# Tuning a minibinder against a bacterial PIN-like domain

The target is a bacterial PIN-like domain-containing protein, or possibly one domain of it.

Target sequence: MRTNYVLIDFENVQPERLAVLAKDHFKILVFVGANQSKLVFDTVSVIQQLGDKAQYIKIAGSGPNALDFHIAFYIGQLAASDPTGFFHIISKDKGFDPLIQHLKDKKIFAARTEQVVREFR

Starting minibinder, 63 residues: MSEEIKKMNKPELIVELADLAMDIFQESGKPMEMPEMPGIDEEDEEAIREAIAKALEERKKRQ

Backbone model:
């Protein structure tokens, strides 16, 4: 069974879309900015409901470049640890598309979507 | 720092960082947190370039 990895910014979580992943074999990395001083309850609640499928990654530094570099680091590490995984970057930033293509060139399944969807693949 | 790294735009740095992370994991077999780097934010691409360049140079020394 292929593990689907979801890499998403905390600020972009849509709780109702993320909740539907609880029933499958997902691993979800939720990136939290260094300056995050407040938590949206519904978002934290759904991440808690996901249990060990989800983890927080605290971003060192601030701003959108810090997020992008953290996503790159963790997706590279995850792809090395599980080359059969399917890696989803949840982002509107097409600047990730060269990374997506780079992973595909290495025969690693990867995609960028703008929102969490029920049927990744 | 290599001349190629100095010229990279952000999408290219993202690819190089992912490859570096992949190579590090393949050598160590252990997951790690992204290194704490002063000034990792939207304005500090130079620090990331230096970290990538340093890591690539150290890897060449092992080969």

The target's site centres on a helical surface bearing hydrophobic F69, A72 and F73. At one end lie acidic D68 and a loop from A60 to N65, while L99, H102 and K106 form a neighbouring helical flank. The binder lays helix 2 across the site, with further contacts from the following loop and helix 3. Below, residues numbered under 50 are the binder's, and those from 60 upward are the target's.

All structures and effects on binding here are a prediction model's best guesses, not measurements. Each trial alters the parent sequence, meaning the best design so far, and only improvements are carried forward.

## Trial 1: Positions 41 and 42

Hypothetically, would D to N at position 41 and E to D at position 42 make binding worse or better?

Result: Neither; predicted binding is about the same. In helix 3, N41 gives up D41's contact with target S62. Position 42 keeps its hydrogen bond to target N65, plausibly because that bond uses the backbone and can survive a shorter side chain.

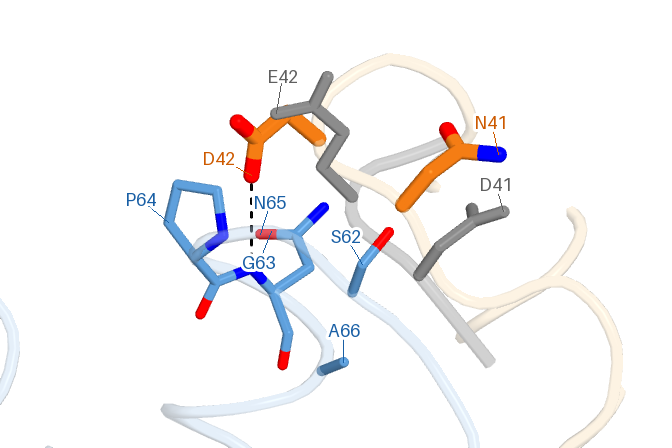
D to N at position 41 and E to D at position 42 near target S62 and N65, with old side chains gray, new ones orange and target residues blue. These views use one predicted model apiece and draw its polar contacts as dashes; the discussion ignores those that don't recur across predictions.

## Trial 2: Position 14

Would you expect I to F at position 14 to help the binder engage the target?

Result: No, modelled engagement seems unaffected. The ring keeps this helix 2 position's contacts with target F69, A72, F96 and L99, and adds D68 and G95. Nearby V15 and L17 lose contacts, which may cancel the gain.

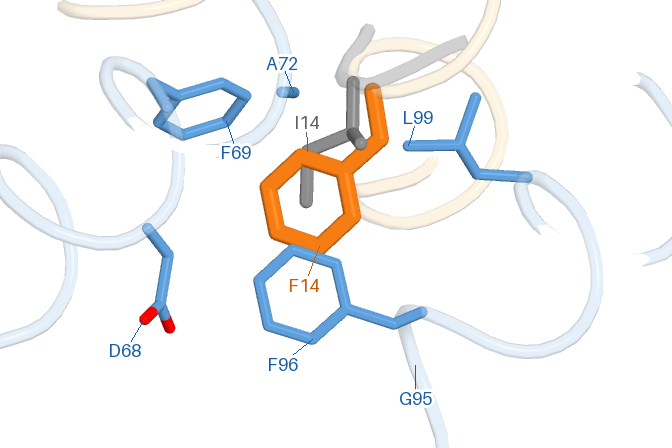
I to F at position 14, among target F69, A72, F96 and L99.

## Trial 3: Position 19

Is D to S at position 19 a favourable change for binding?

Result: It is predicted to be neutral. D19, on helix 2, hydrogen-bonds to target H102, which the shorter serine hardly reaches. That bond seems dispensable here, though new contacts such as A18 with target L99 may compensate.

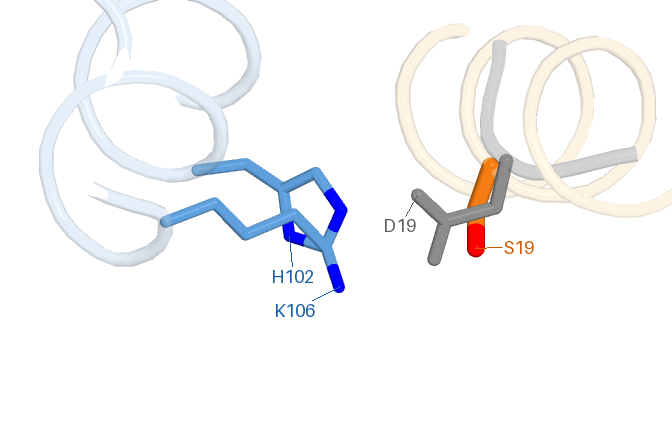
D to S at position 19, beside target H102 and K106.

## Trial 4: Positions 17 and 42

Should L to D at position 17 with E to G at position 42 count as a gain-of-binding variant?

Result: No, predicted binding falls sharply. L17, on helix 2, sits against target F69, A72 and F73, where burying a carboxylate is probably costly. Glycine may also loosen helix 3. The variant cannot be placed reliably, so both explanations are inferences.

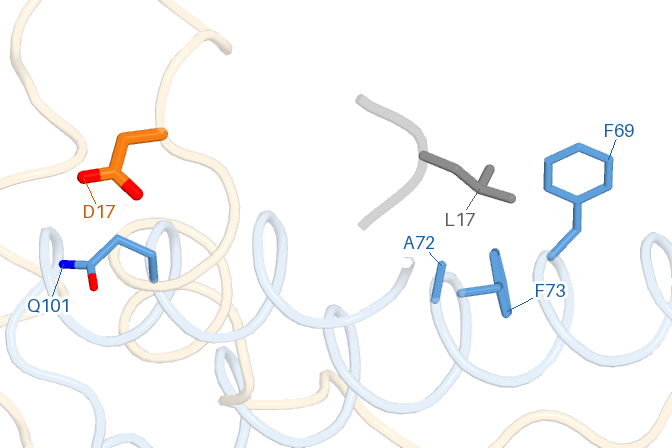
L to D at position 17, overlaid on the parent's pose near target F69, A72 and F73.

## Trial 5: Positions 17 and 40

Would L to E at position 17 and I to N at position 40 make binding worse or better?

Result: Far worse in the prediction, with no dependable binding arrangement. Position 17 again offers a charge to a hydrophobic surface, while loop residue I40, which rested on target A66, turns polar. Either could be responsible.

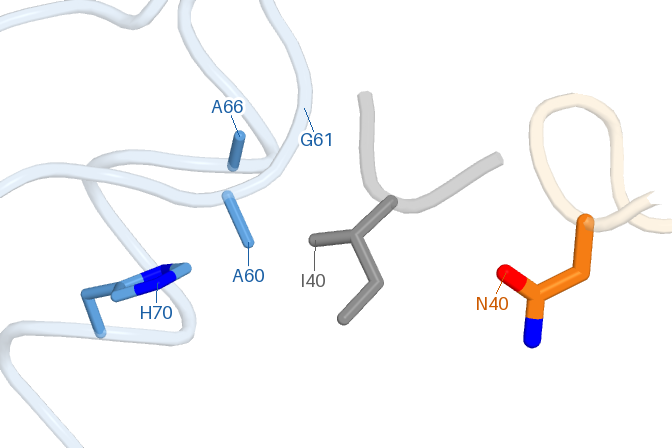
I to N at position 40, overlaid on the parent's pose near target A66 and H70.

## Trial 6: Positions 14, 17 and 19

Would you expect I to W at position 14, L to M at position 17 and D to W at position 19 to help engagement?

Result: No, they are expected to hinder it severely. The original helix 2 residues meet target F69, A72, F73 and H102, but the variant's placement is uncertain. Tryptophan may be too bulky where phenylalanine fitted at 14, although no change is isolated.

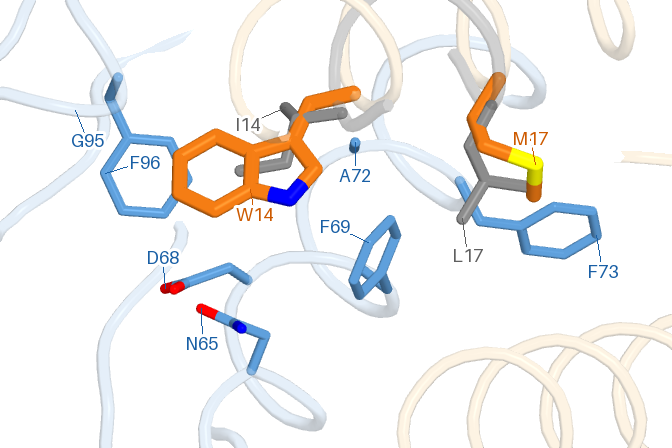
I to W at position 14 and L to M at position 17, near target F69, A72 and F73.

## Trial 7: Position 45

Could E to L at position 45 be a favourable change?

Result: Yes, it is predicted to be favourable, and it joins the parent sequence. E45, on helix 3, only grazed target N65. Leucine settles against F69, probably extending the hydrophobic cover around that ring.

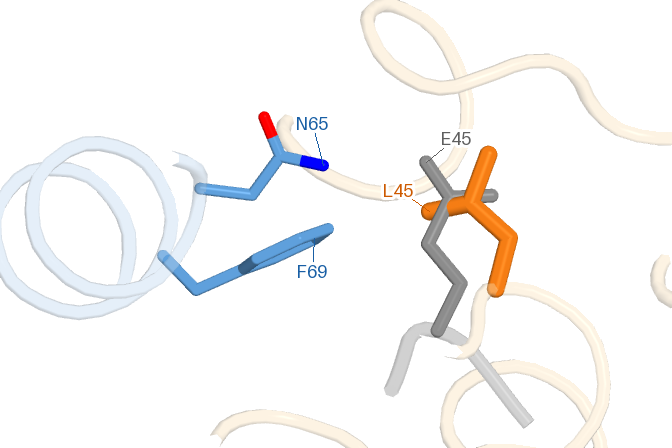
E to L at position 45, with target N65 and F69.

## Trial 8: Position 22

Should M to I at position 22 be considered a gain-of-binding variant?

Result: No, it loses predicted binding. From helix 2, methionine spans target G76, A80 and K106. Isoleucine misses A80, suggesting that a long, flexible chain suits this spot better than a branched one.

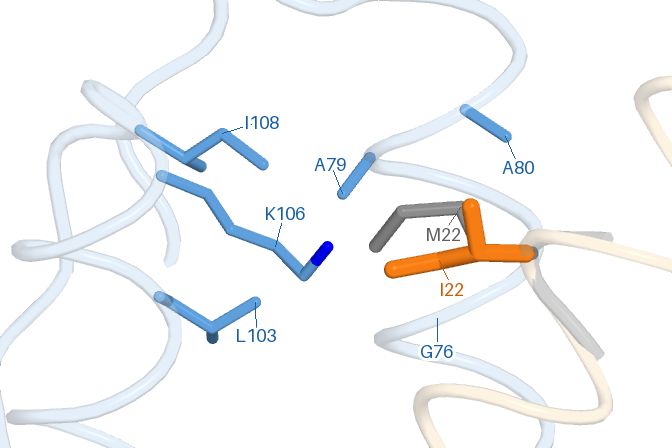
M to I at position 22, facing target G76, A80 and K106.

## Trial 9: Positions 10, 21 and 41

Hypothetically, would K to S at position 10, A to G at position 21 and D to E at position 41 weaken or strengthen binding?

Result: Modelled binding is much weaker. On helix 2, S10 still hydrogen-bonds to target N65 but lacks lysine's salt bridge to D68, and G21 loses most of alanine's contact with F73 and G76. E41 touches target G61 as before, so the helix 2 changes look the likelier causes.

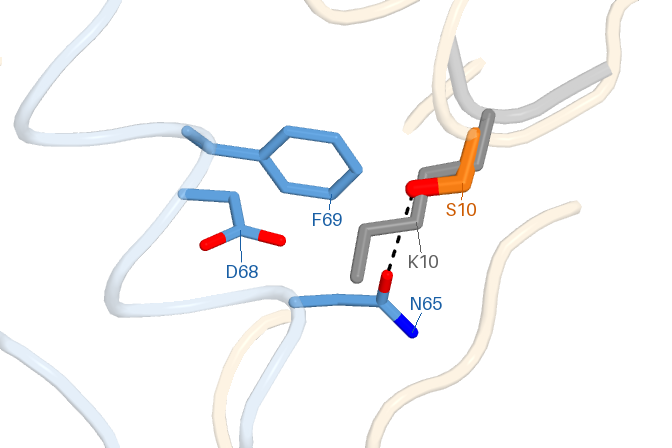
K to S at position 10, near target N65, D68 and F69.

## Trial 10: Position 10

Would you expect K to S at position 10, on its own, to help engagement?

Result: No, computed engagement drops steeply. The hydrogen bond to target N65 survives, but lysine's packing against N65 and D68 disappears along with the salt bridge. Its charge and reach both appear valuable.

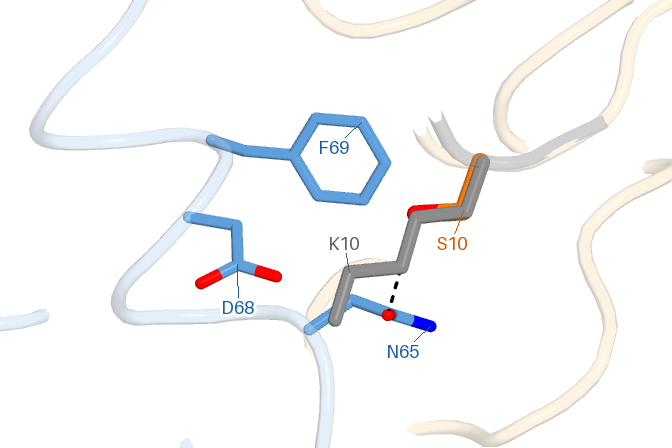
K to S at position 10, beside target N65 and D68.

## Trial 11: Position 41

Is D to E at position 41 favourable by itself?

Result: No, it is predicted to be unfavourable. D41 rests against target G61, whereas glutamate finds no lasting partner. With the charge unchanged, the extra length may fit poorly in this parent sequence.

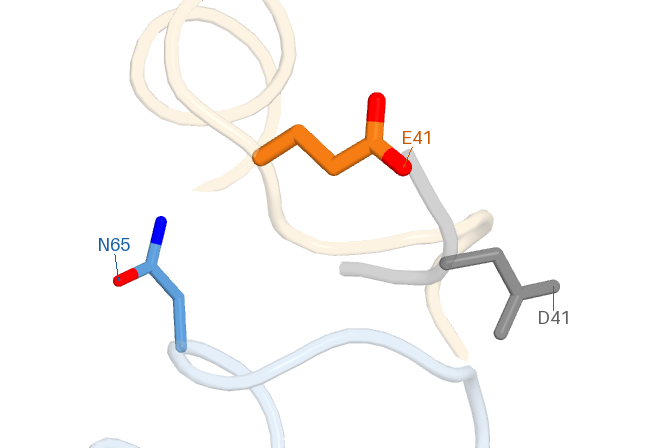
D to E at position 41 near target N65, with the old binder overlaid on the new pose.

## Trial 12: Positions 21, 25 and 35

Do A to R at position 21, F to Y at position 25 and P to F at position 35 make a gain-of-binding variant?

Result: No, predicted binding declines. Position 21 moves from target F73 and G76 to Q77, and position 25 leaves Q77, A80 and S81 for P83. In the loop, F35 keeps target F73 and adds a backbone hydrogen bond to Q77. The whole binder shifts, perhaps to accommodate arginine, and K10 loses its hydrogen bond to target N65.

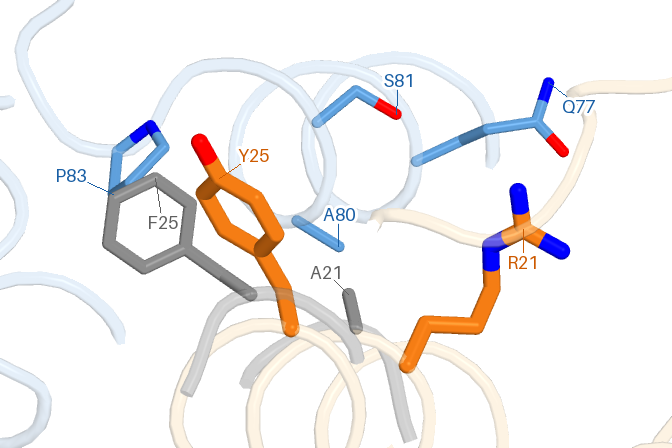
A to R at position 21 and F to Y at position 25 near target Q77 and P83, with the old binder overlaid on the new pose.

## Trial 13: Positions 10 and 44

Would K to S at position 10 with D to E at position 44 make binding worse or better?

Result: Far worse, as modelled. D44, on helix 3, had no stable contact, while E44 reaches the backbone of target N65 and A66. Those hydrogen bonds apparently cannot offset losing K10's salt bridge.

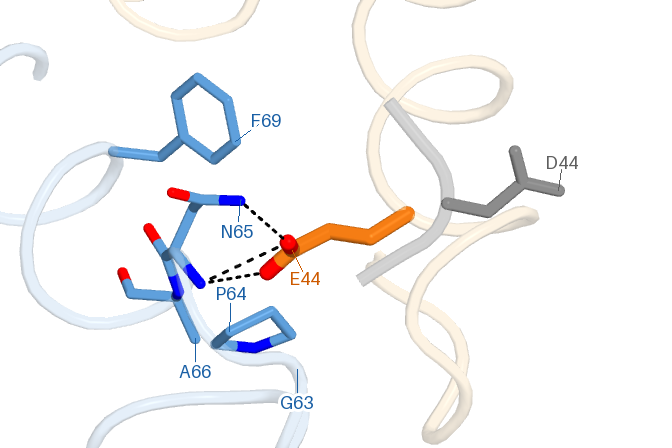
D to E at position 44, by target G63 through A66 and F69.

## Trial 14: Positions 39, 41 and 44

Would you expect G to S at position 39, D to E at position 41 and D to E at position 44 to help engagement?

Result: Yes, they are predicted to help, and all enter the parent sequence. E44 again hydrogen-bonds to the backbone of target N65 and A66, now with K10 intact; backbone NH groups are natural partners for a carboxylate. E41 trades target G61 for P64 and a hydrogen bond to N65, while S39 only brushes that loop. E44 is a plausible contributor, since E41 alone hurt, but the credit cannot be separated.

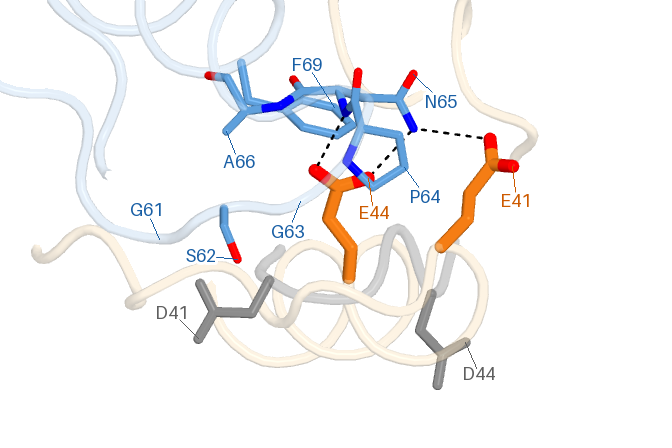
D to E at positions 41 and 44, along target G61 through A66.

## Trial 15: Positions 34 and 36

Are M to L at position 34 and E to Y at position 36 favourable changes?

Result: Yes, the prediction favours the pair, and both join the parent sequence. In the binder's loop, L34 keeps target F73 and exchanges F69 for H70. Y36 lies against target A60 and G61, where glutamate scarcely reached A60. Such small residues may leave room for a flat ring, though either change could supply the benefit.

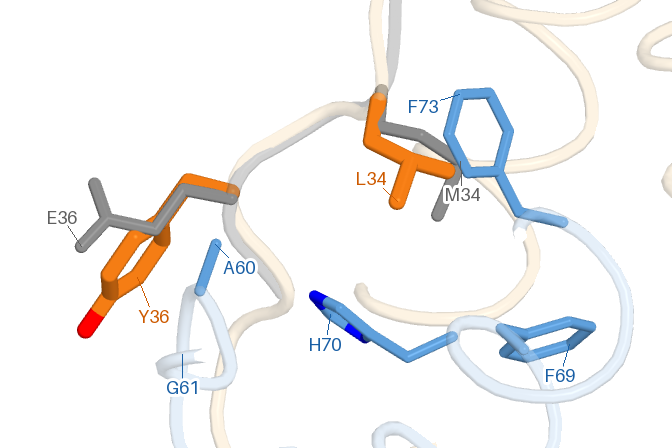
M to L at position 34 and E to Y at position 36, with target A60, G61, H70 and F73.

## Trial 16: Positions 10 and 44

Should K to L at position 10 with E to R at position 44 count as a gain-of-binding variant?

Result: No, the predicted loss is large. Leucine cannot form the salt bridge to target D68, and arginine keeps none of E44's bonds to N65 and A66. Both losses probably matter.

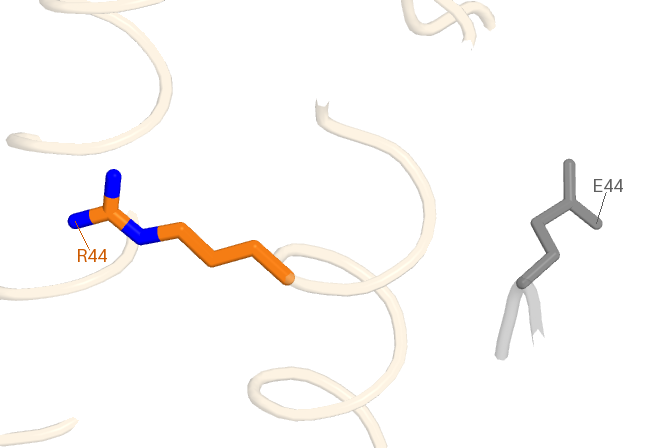
E to R at position 44, with the old binder overlaid on the new pose and no target residue near enough to draw.

## Trial 17: Positions 22 and 44

Hypothetically, would M to I at position 22 and E to Q at position 44 make binding worse or better?

Result: Worse, by prediction. I22 retains only target G76, losing A80, K106 and I108. Q44 still hydrogen-bonds to the target's loop but lets go of G63, P64, A66 and F69. Isoleucine already hurt alone, so glutamine's share is unclear.

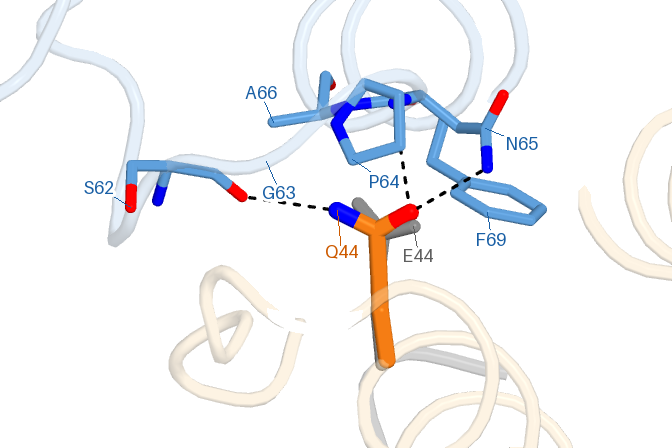
E to Q at position 44, near target S62 through A66 and F69.

## Trial 18: Position 37

Would you expect M to N at position 37 to help engagement?

Result: No, it is expected to hinder it greatly. M37 lays its side chain on target A66, F69 and H70 while its backbone pairs with A60, S62 and G63. Asparagine holds none of these, suggesting that the hydrophobic side chain positions the binder's loop for backbone bonding.

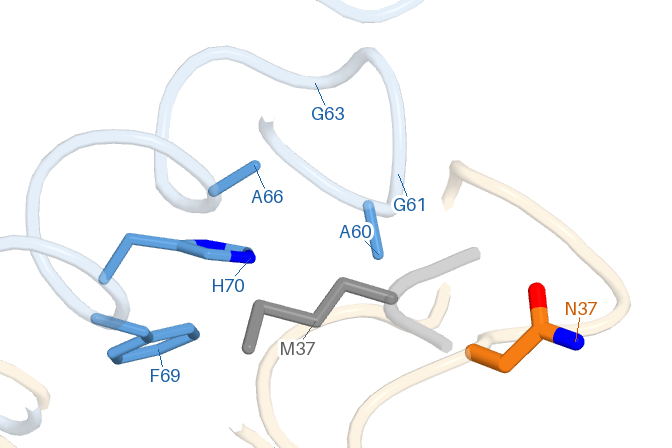
M to N at position 37, among target A60, G63, A66, F69 and H70.

## What this target wants

The best design comes from trial 15 and is predicted to bind far better than the start. It carries L34, Y36, S39, E41, E44 and L45.

Final sequence: MSEEIKKMNKPELIVELADLAMDIFQESGKPMELPYMPSIEEEELEAIREAIAKALEERKKRQ

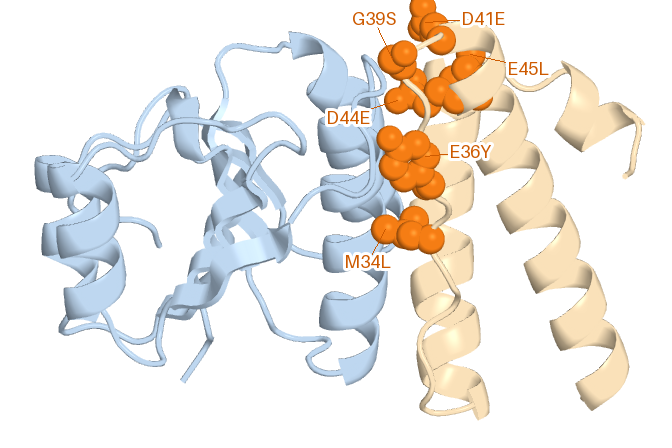
The final complex, with the target pale blue, the binder pale orange and side chains that differ from the start as orange spheres.

The predictions favour hydrophobic cover over target F69 and F73, supplied by binder L13, I14, L17, L34, M37, L45 and I48. Farther along helix 2, they favour methionine over isoleucine at 22, and keeping small A21 beside aromatic F25. Phenylalanine at 14 and serine at 19 are each tolerated in the starting design.

Around that core, they favour lysine at 10 to pair with target D68, and a close fit to the target's A60 to N65 loop. That fit comes from M37's backbone together with Y36, E41 and E44, whose benefits appear only alongside other changes.

The clearest things to avoid, as modelled, are giving up K10's salt bridge and putting polar asparagine at 37. Combined changes also warn against acids at 17, arginine at 44 and several bulkier side chains at once on helix 2's contact face.